Shaping a nanobody against a Bacillota transglycosylase

How can one binder satisfy an exposed strand edge, a patch of hydrophobic side chains and helices rich in lysine and arginine? This site on a transglycosylase from Bacillota presents all three, so backbone hydrogen bonding, packing and charge have to be solved together.

The target sequence is: MLAVCDGNNGCNQEFNLEKLEIEQLDDGIEKTYFKCPNCGKEFIAFYTDEAIRNKQKKIRKLKDANKIERLKKHTAIDMNVLRKRIEQEVI

The starting nanobody (VHH) is: EVQLVESGGGLVQTGGSLRLSCTASGSIFDFDLIGWYRQVPGTQYELVAGILGRGLILYEDSVKGRFTISRDNAKNTLYLQMNSLKPEDTGMYYCAGIYMPGYLDSWGQGTQVTVSS

A model of the two together, with the target as the first chain:
Amino acid sequence: MLAVCDGNNGCNQEFNLEKLEIEQLDDGIEKTYFKCPNCGKEFIAFYTDEAIRNKQKKIRKLKDANKIERLKKHTAIDMNVLRKRIEQEVI
Amino acid sequence: EVQLVESGGGLVQTGGSLRLSCTASGSIFDFDLIGWYRQVPGTQYELVAGILGRGLILYEDSVKGRFTISRDNAKNTLYLQMNSLKPEDTGMYYCAGIYMPGYLDSWGQGTQVTVSS
């Protein structure tokens, strides 16, 4: 997969993207991201915590389409809340 | 839930161009990966072009230099400019937004692209 490092504070270099990296943060939070091999800029794909990961495991085991859709929706909300909270603390 | 609607497909001759559009009912910025997928006959869906982590642009190798992905966050619209089209580009193109690690997604209905020789 060809990737381009974003020009806003990125280097605009092209490279092959093979895998994302996972960093363990405090309180069981995992940061899933990619690091540009040319300039070192990080692109955060998403954050999860234990509660979110447990919901994701539950979704894989469910068979009821309505329960799956509701839990996916709650999980997406939780992920957005987590991301915004972490990003506000860094600002 | 965010709904996605594709448009802009059609019939074009080899060497021609098409511009695909994907309009979302909510913010496309909130997806961890948003992009264009196509179904290669006899295989699974493949990512053609995407935006990962709200900034990293991705292209499948066979479209490199010919296709350009872009977005307009104010209009909640994702675009794919397809130039120098080849018969091998023929297929159903889908706009999809994914909350990683791939357990929650939203897909459009697809738009057909047909490239004649």

All structures and outcomes here are computed predictions, not laboratory measurements. Numbering runs sequentially along each chain, without an antibody scheme.

At the start, the binder's CDR2 loop pairs with the target strand carrying L2 and V4, while CDR3 rests against target F46 and the helices. Every replacement is made in the binder, on the running best.

What happens with F29S in CDR1 and G102A in CDR3, where neither original residue keeps steady contact with the target? Predicted affinity rises sharply, and this design becomes the running best. S29 only grazes target R83, while A102 packs against target T75 and A76, and binder D30 and P101 gain contacts. The added methyl may fill a small gap, though either replacement could be responsible.

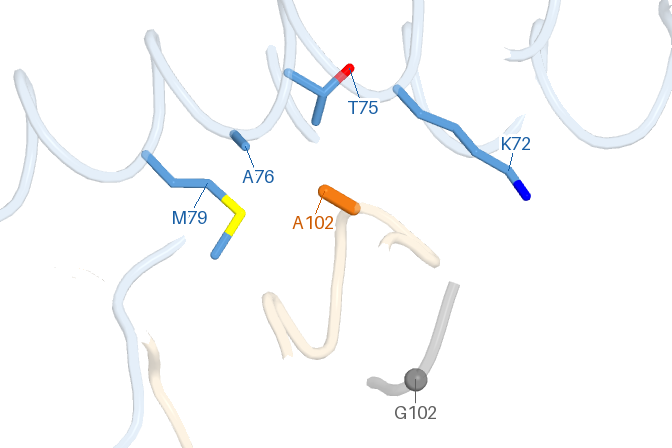
G102A beside target T75 and A76, with the old residue in gray, the new one in orange and target residues in blue. In every panel, a dashed line is a polar contact in that particular model; only those that persist from model to model count as bonds in the text.

In CDR2, R54 hydrogen-bonds to the backbone of target I44 and A45 but lies near the like charge of target R83, and G55 brushes target V4, D6 and F43. How do R54K and G55D fare together? They are expected to hurt. D55 gains a salt bridge to target K41 and packs against F43, but K54 scarcely reaches I44. Losing arginine's hydrogen bonds may outweigh those gains.

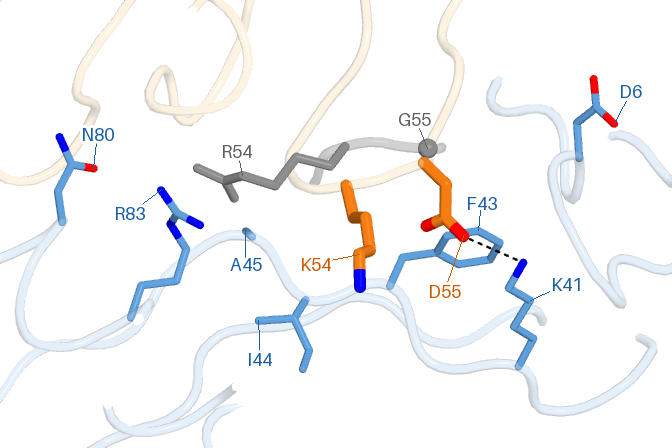
R54K and G55D with target K41, F43, I44, A45 and R83.

Y59 pairs its backbone with target L2 and packs against target V4. What does Y59M do? Predicted affinity falls steeply. Methionine keeps the backbone bond but loses the V4 contact, suggesting that the ring's packing matters alongside strand pairing.

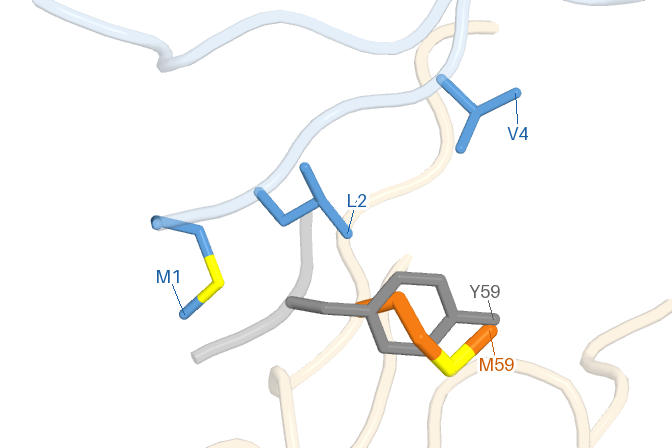
Y59M next to target M1, L2 and V4.

What about Y99T, at a CDR3 tyrosine resting on target A76? This is expected to hurt badly. Threonine touches both A76 and target M79, yet binder Y103 loses its contacts with target Q56, I59 and R60. The larger ring may support the shape of the whole loop.

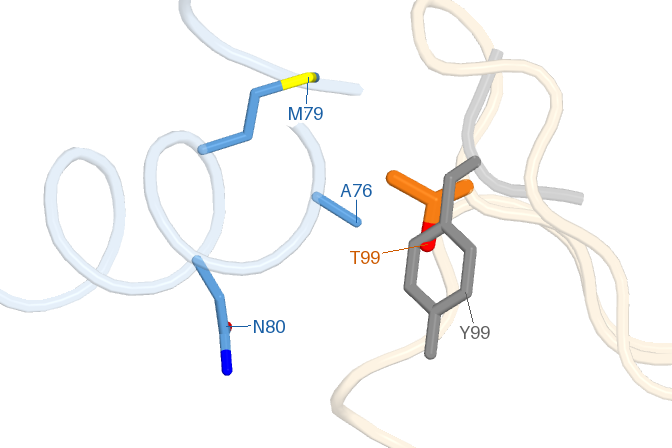
Y99T near target A76, M79 and N80.

L58 lies against target M1, A3 and L17. Does its isomer, in L58I, make a difference? Predicted affinity falls. Isoleucine retains M1 and A3 but misses L17, probably because branching closer to the backbone changes its reach into this hydrophobic patch.

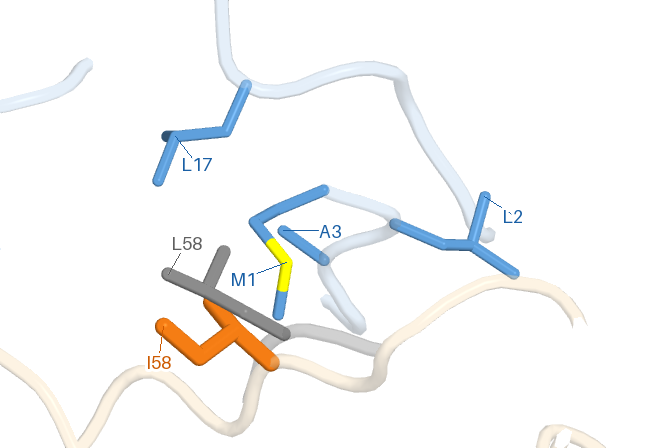
L58I among target M1, A3 and L17.

In CDR1, D30 touches target N80 and forms salt bridges with target R83 and K84. What follows from D30S? A large fall in predicted affinity. The binder can no longer be placed reliably, so its new contacts are unknown. Neutral serine presumably cannot stand in for a carboxylate facing two positive charges.

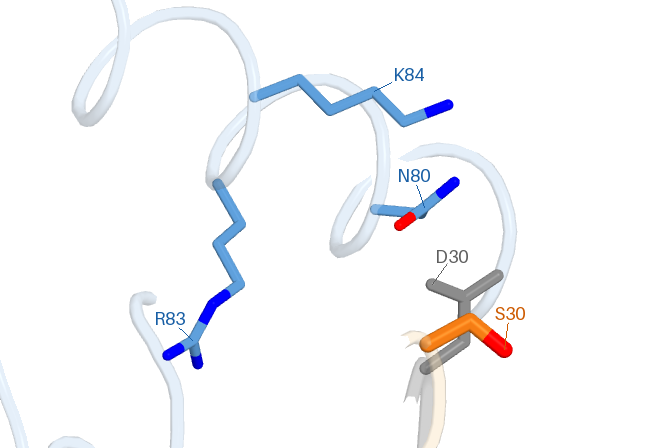
D30S with target N80, R83 and K84.

Return to R54, bonded to the backbone of target I44 and A45 and close to target R83. How does the uncharged ring of R54W do? It is expected to hurt greatly, and no dependable binding arrangement emerges. Tryptophan may be too bulky or unable to reproduce arginine's hydrogen bonds.

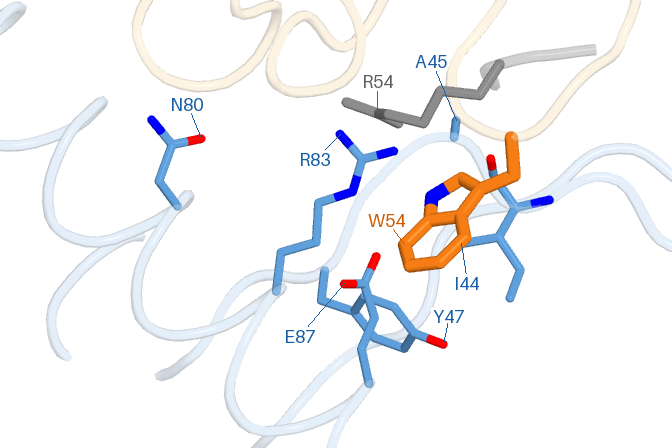
R54W near target I44, A45, Y47 and R83.

I57 pairs its backbone with target V4, while Y103 packs against target Q56, I59 and K72 and hydrogen-bonds to R60 and K72. What comes of I57L with Y103G? Predicted affinity falls. L57 keeps the pairing and touches target D6, but G103 retains only the backbone bond to K72. The missing ring is a plausible cause, although this design cannot separate the two replacements.

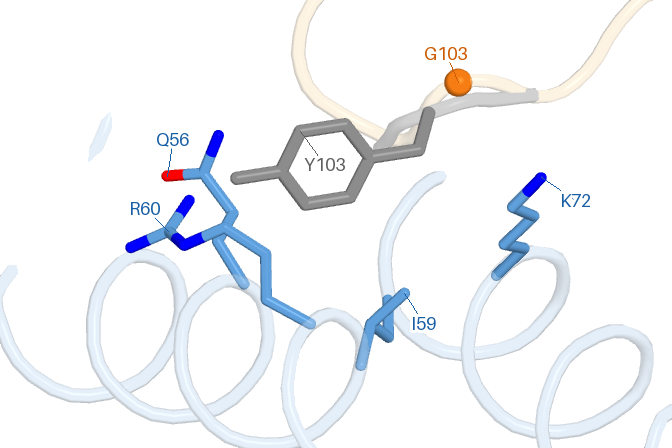
Y103G beside target Q56, I59, R60 and K72.

Suppose R54D reverses the charge beside target I44, A45 and R83, while I57K adds a charge where the backbone meets target V4. Which way does predicted affinity move? It falls a long way. This happens even though K57 forms a salt bridge with target D6 and D54 hydrogen-bonds to I44. Position 54 loses its bond to A45 and its packing against R83, which may count for more than relieving charge repulsion.

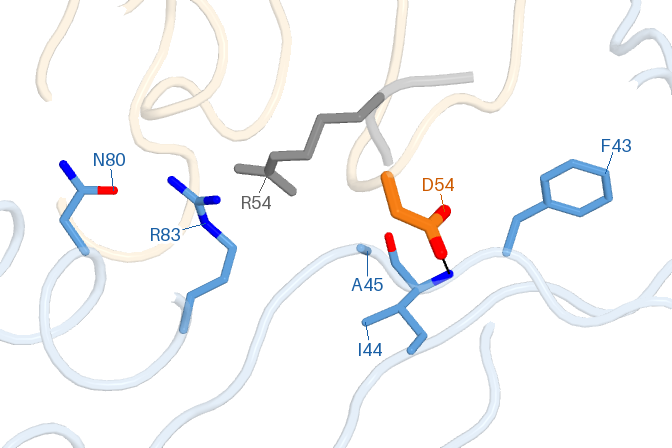
R54D with target F43, I44, A45 and R83.

What does L58R do at the leucine covering target M1, A3 and L17? It is expected to hurt severely, and the modelled complex is too uncertain to read. A likely explanation is the cost of burying a charge among nonpolar side chains.

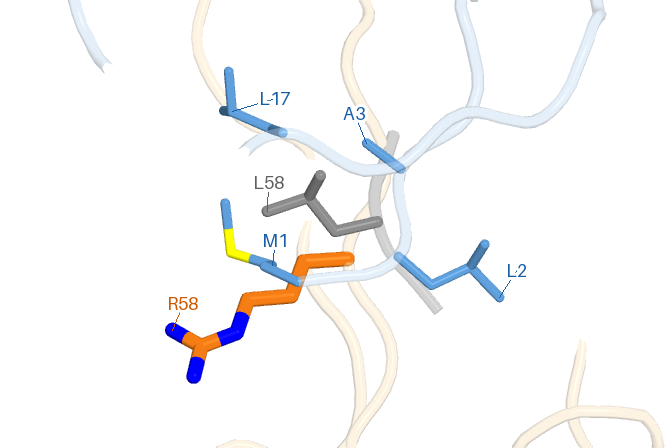
L58R near target M1, A3 and L17.

And I57K alone, at the residue whose backbone pairs with target V4? Predicted affinity is essentially unchanged. Lysine keeps that bond and adds packing and a salt bridge with target D6, perhaps gaining little because water competes for both charges. This points to R54D as the main liability in the earlier pair.

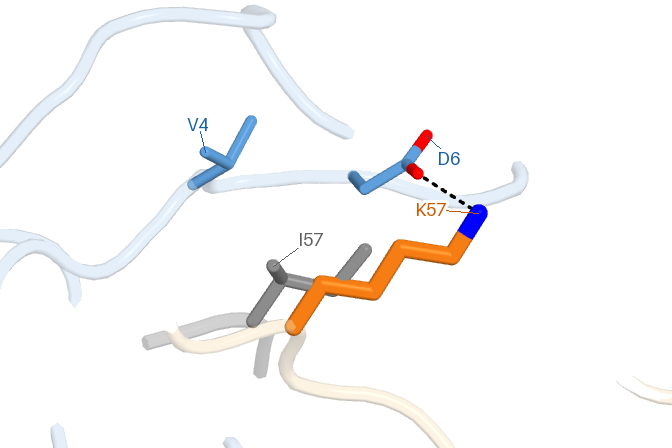
I57K beside target V4 and D6.

Now take I57L, opposite target V4, with A102E, where alanine sits against target T75 and A76. What is the effect? The pair is expected to hurt. L57 preserves its backbone bond, and E102 keeps T75 and hydrogen-bonds to target Q56 but leaves A76. Binder D30, D32 and P101 also lose packing, so glutamate may be crowding a tight space.

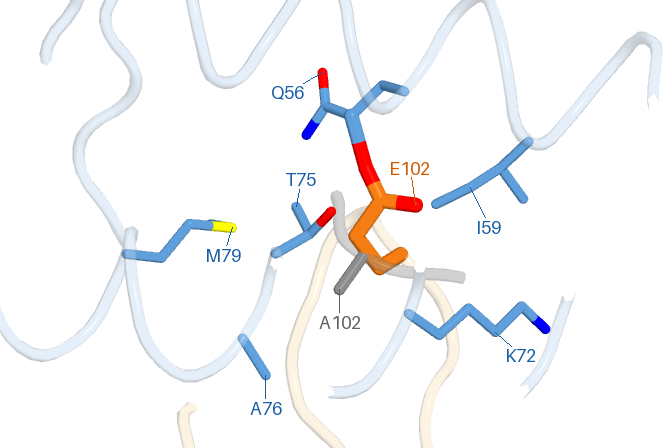
A102E among target Q56, T75 and A76.

What does I57L do by itself, at the same backbone link to target V4? Predicted affinity rises, and leucine joins the running best. The backbone bond persists and no new contact explains the gain. The result does suggest that Y103G and A102E caused the losses when they accompanied it.

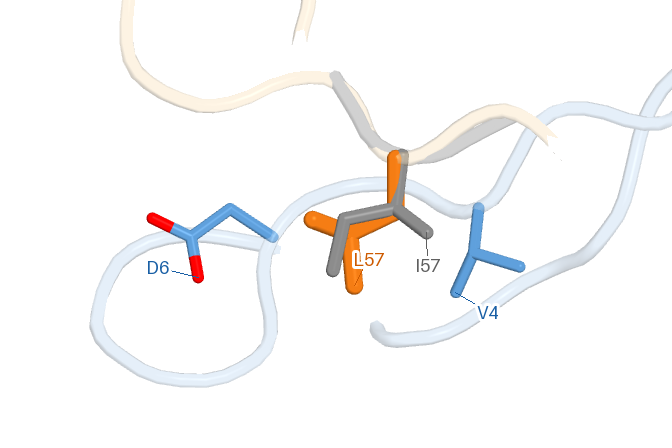
I57L next to target V4 and D6.

With L57 paired to target V4 and A102 against target T75 and A76, how do L57H and A102G fare? Predicted affinity falls sharply. Histidine keeps the pairing and adds a hydrogen bond to target D6, whereas glycine gives up the helix packing and merely skims target K72. Binder R54 also loses its bond to target A45. The missing methyl may matter, but histidine could share the blame.

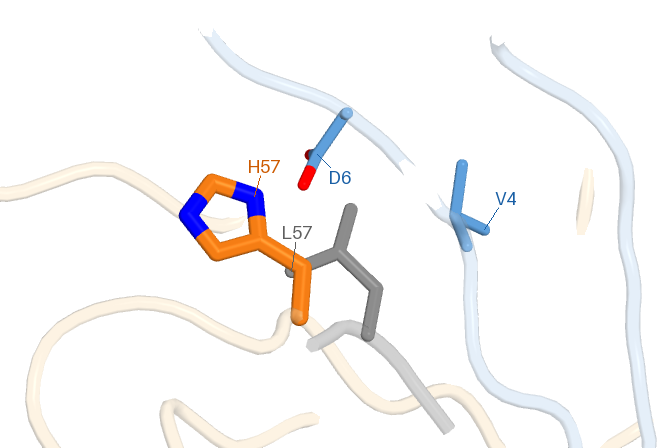
L57H with target V4 and D6.

P101 packs against target F46, T48 and M79, and its backbone hydrogen-bonds to target Q56. What should we expect from P101G? It is expected to help, and this design becomes the running best. Glycine keeps only the bond to Q56, so the contacts do not account for the improvement. Perhaps removing proline's constraint lets CDR3 settle with less strain.

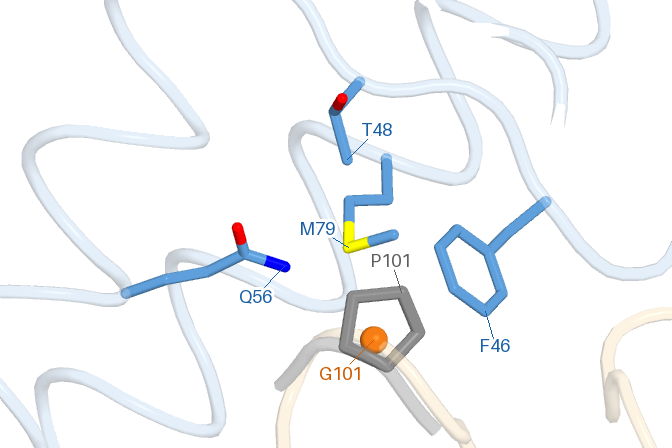
P101G near target F46, T48, Q56 and M79.

Y103 still touches target Q56, I59, R60 and K72. Where does Y103D leave us? Predicted affinity holds about level, and the running best keeps its tyrosine. Aspartate engages only K72, retaining the packing and backbone bond and adding a salt bridge. That charge pair may compensate for the ring in a way glycine cannot.

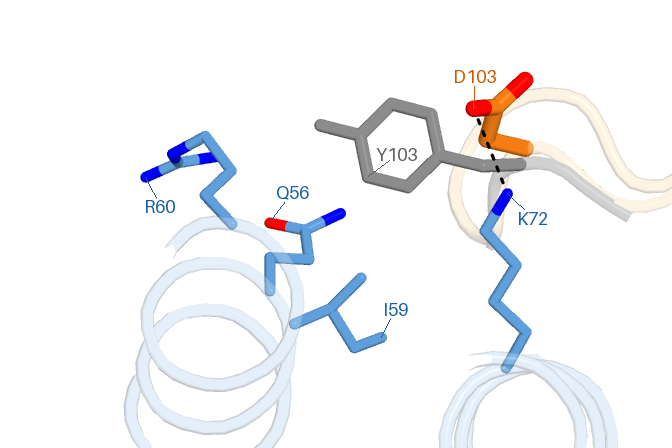
Y103D beside target Q56, I59, R60 and K72.

The best design overall carries F29S, I57L, P101G and G102A. Its interface is confidently modelled, and its predicted affinity is far above that of the start.

Its sequence is: EVQLVESGGGLVQTGGSLRLSCTASGSISDFDLIGWYRQVPGTQYELVAGILGRGLLLYEDSVKGRFTISRDNAKNTLYLQMNSLKPEDTGMYYCAGIYMGAYLDSWGQGTQVTVSS

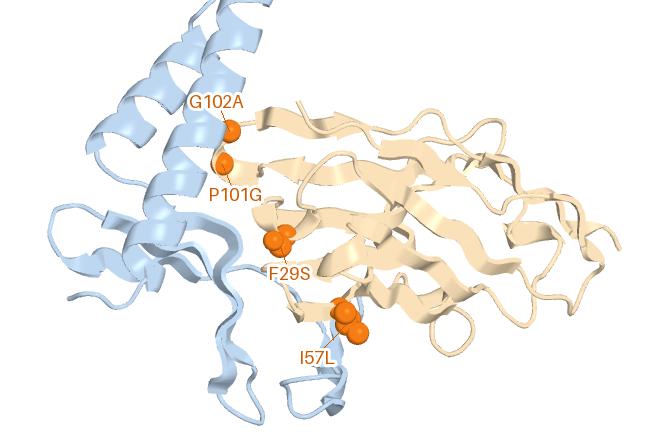
The final complex, with the target in pale blue, the binder in pale orange and the side chains that differ from the start as orange spheres.

So what does this target want from a binder? Along the strand edge, the predictions favor backbone pairing from binder positions 57 and 59 to target V4 and L2, with leucine at 57, leucine at 58 and tyrosine at 59. Shape matters as well as hydrophobicity, since even an isomer shifts predicted affinity. Binder L56 and M100 cover target phenylalanines, though neither is tested by replacement.

Near target R83 and K84, the predictions favor aspartate at binder position 30 for its salt bridges, and arginine at 54, which reaches the target backbone despite the neighboring positive charge. In CDR3 they favor tyrosine at 99, glycine at 101 and probably a small alanine at 102, while 103 accepts either tyrosine or an aspartate that pairs with target K72.

They disfavor a positive charge at binder position 58, removing the charge at 30, giving up the rings at 59 or 99, glutamate at 102, glycine at 103, and trading away the arginine at 54. An extra salt bridge or hydrogen bond does not by itself promise higher predicted affinity, so weigh each one against the fit it may disturb.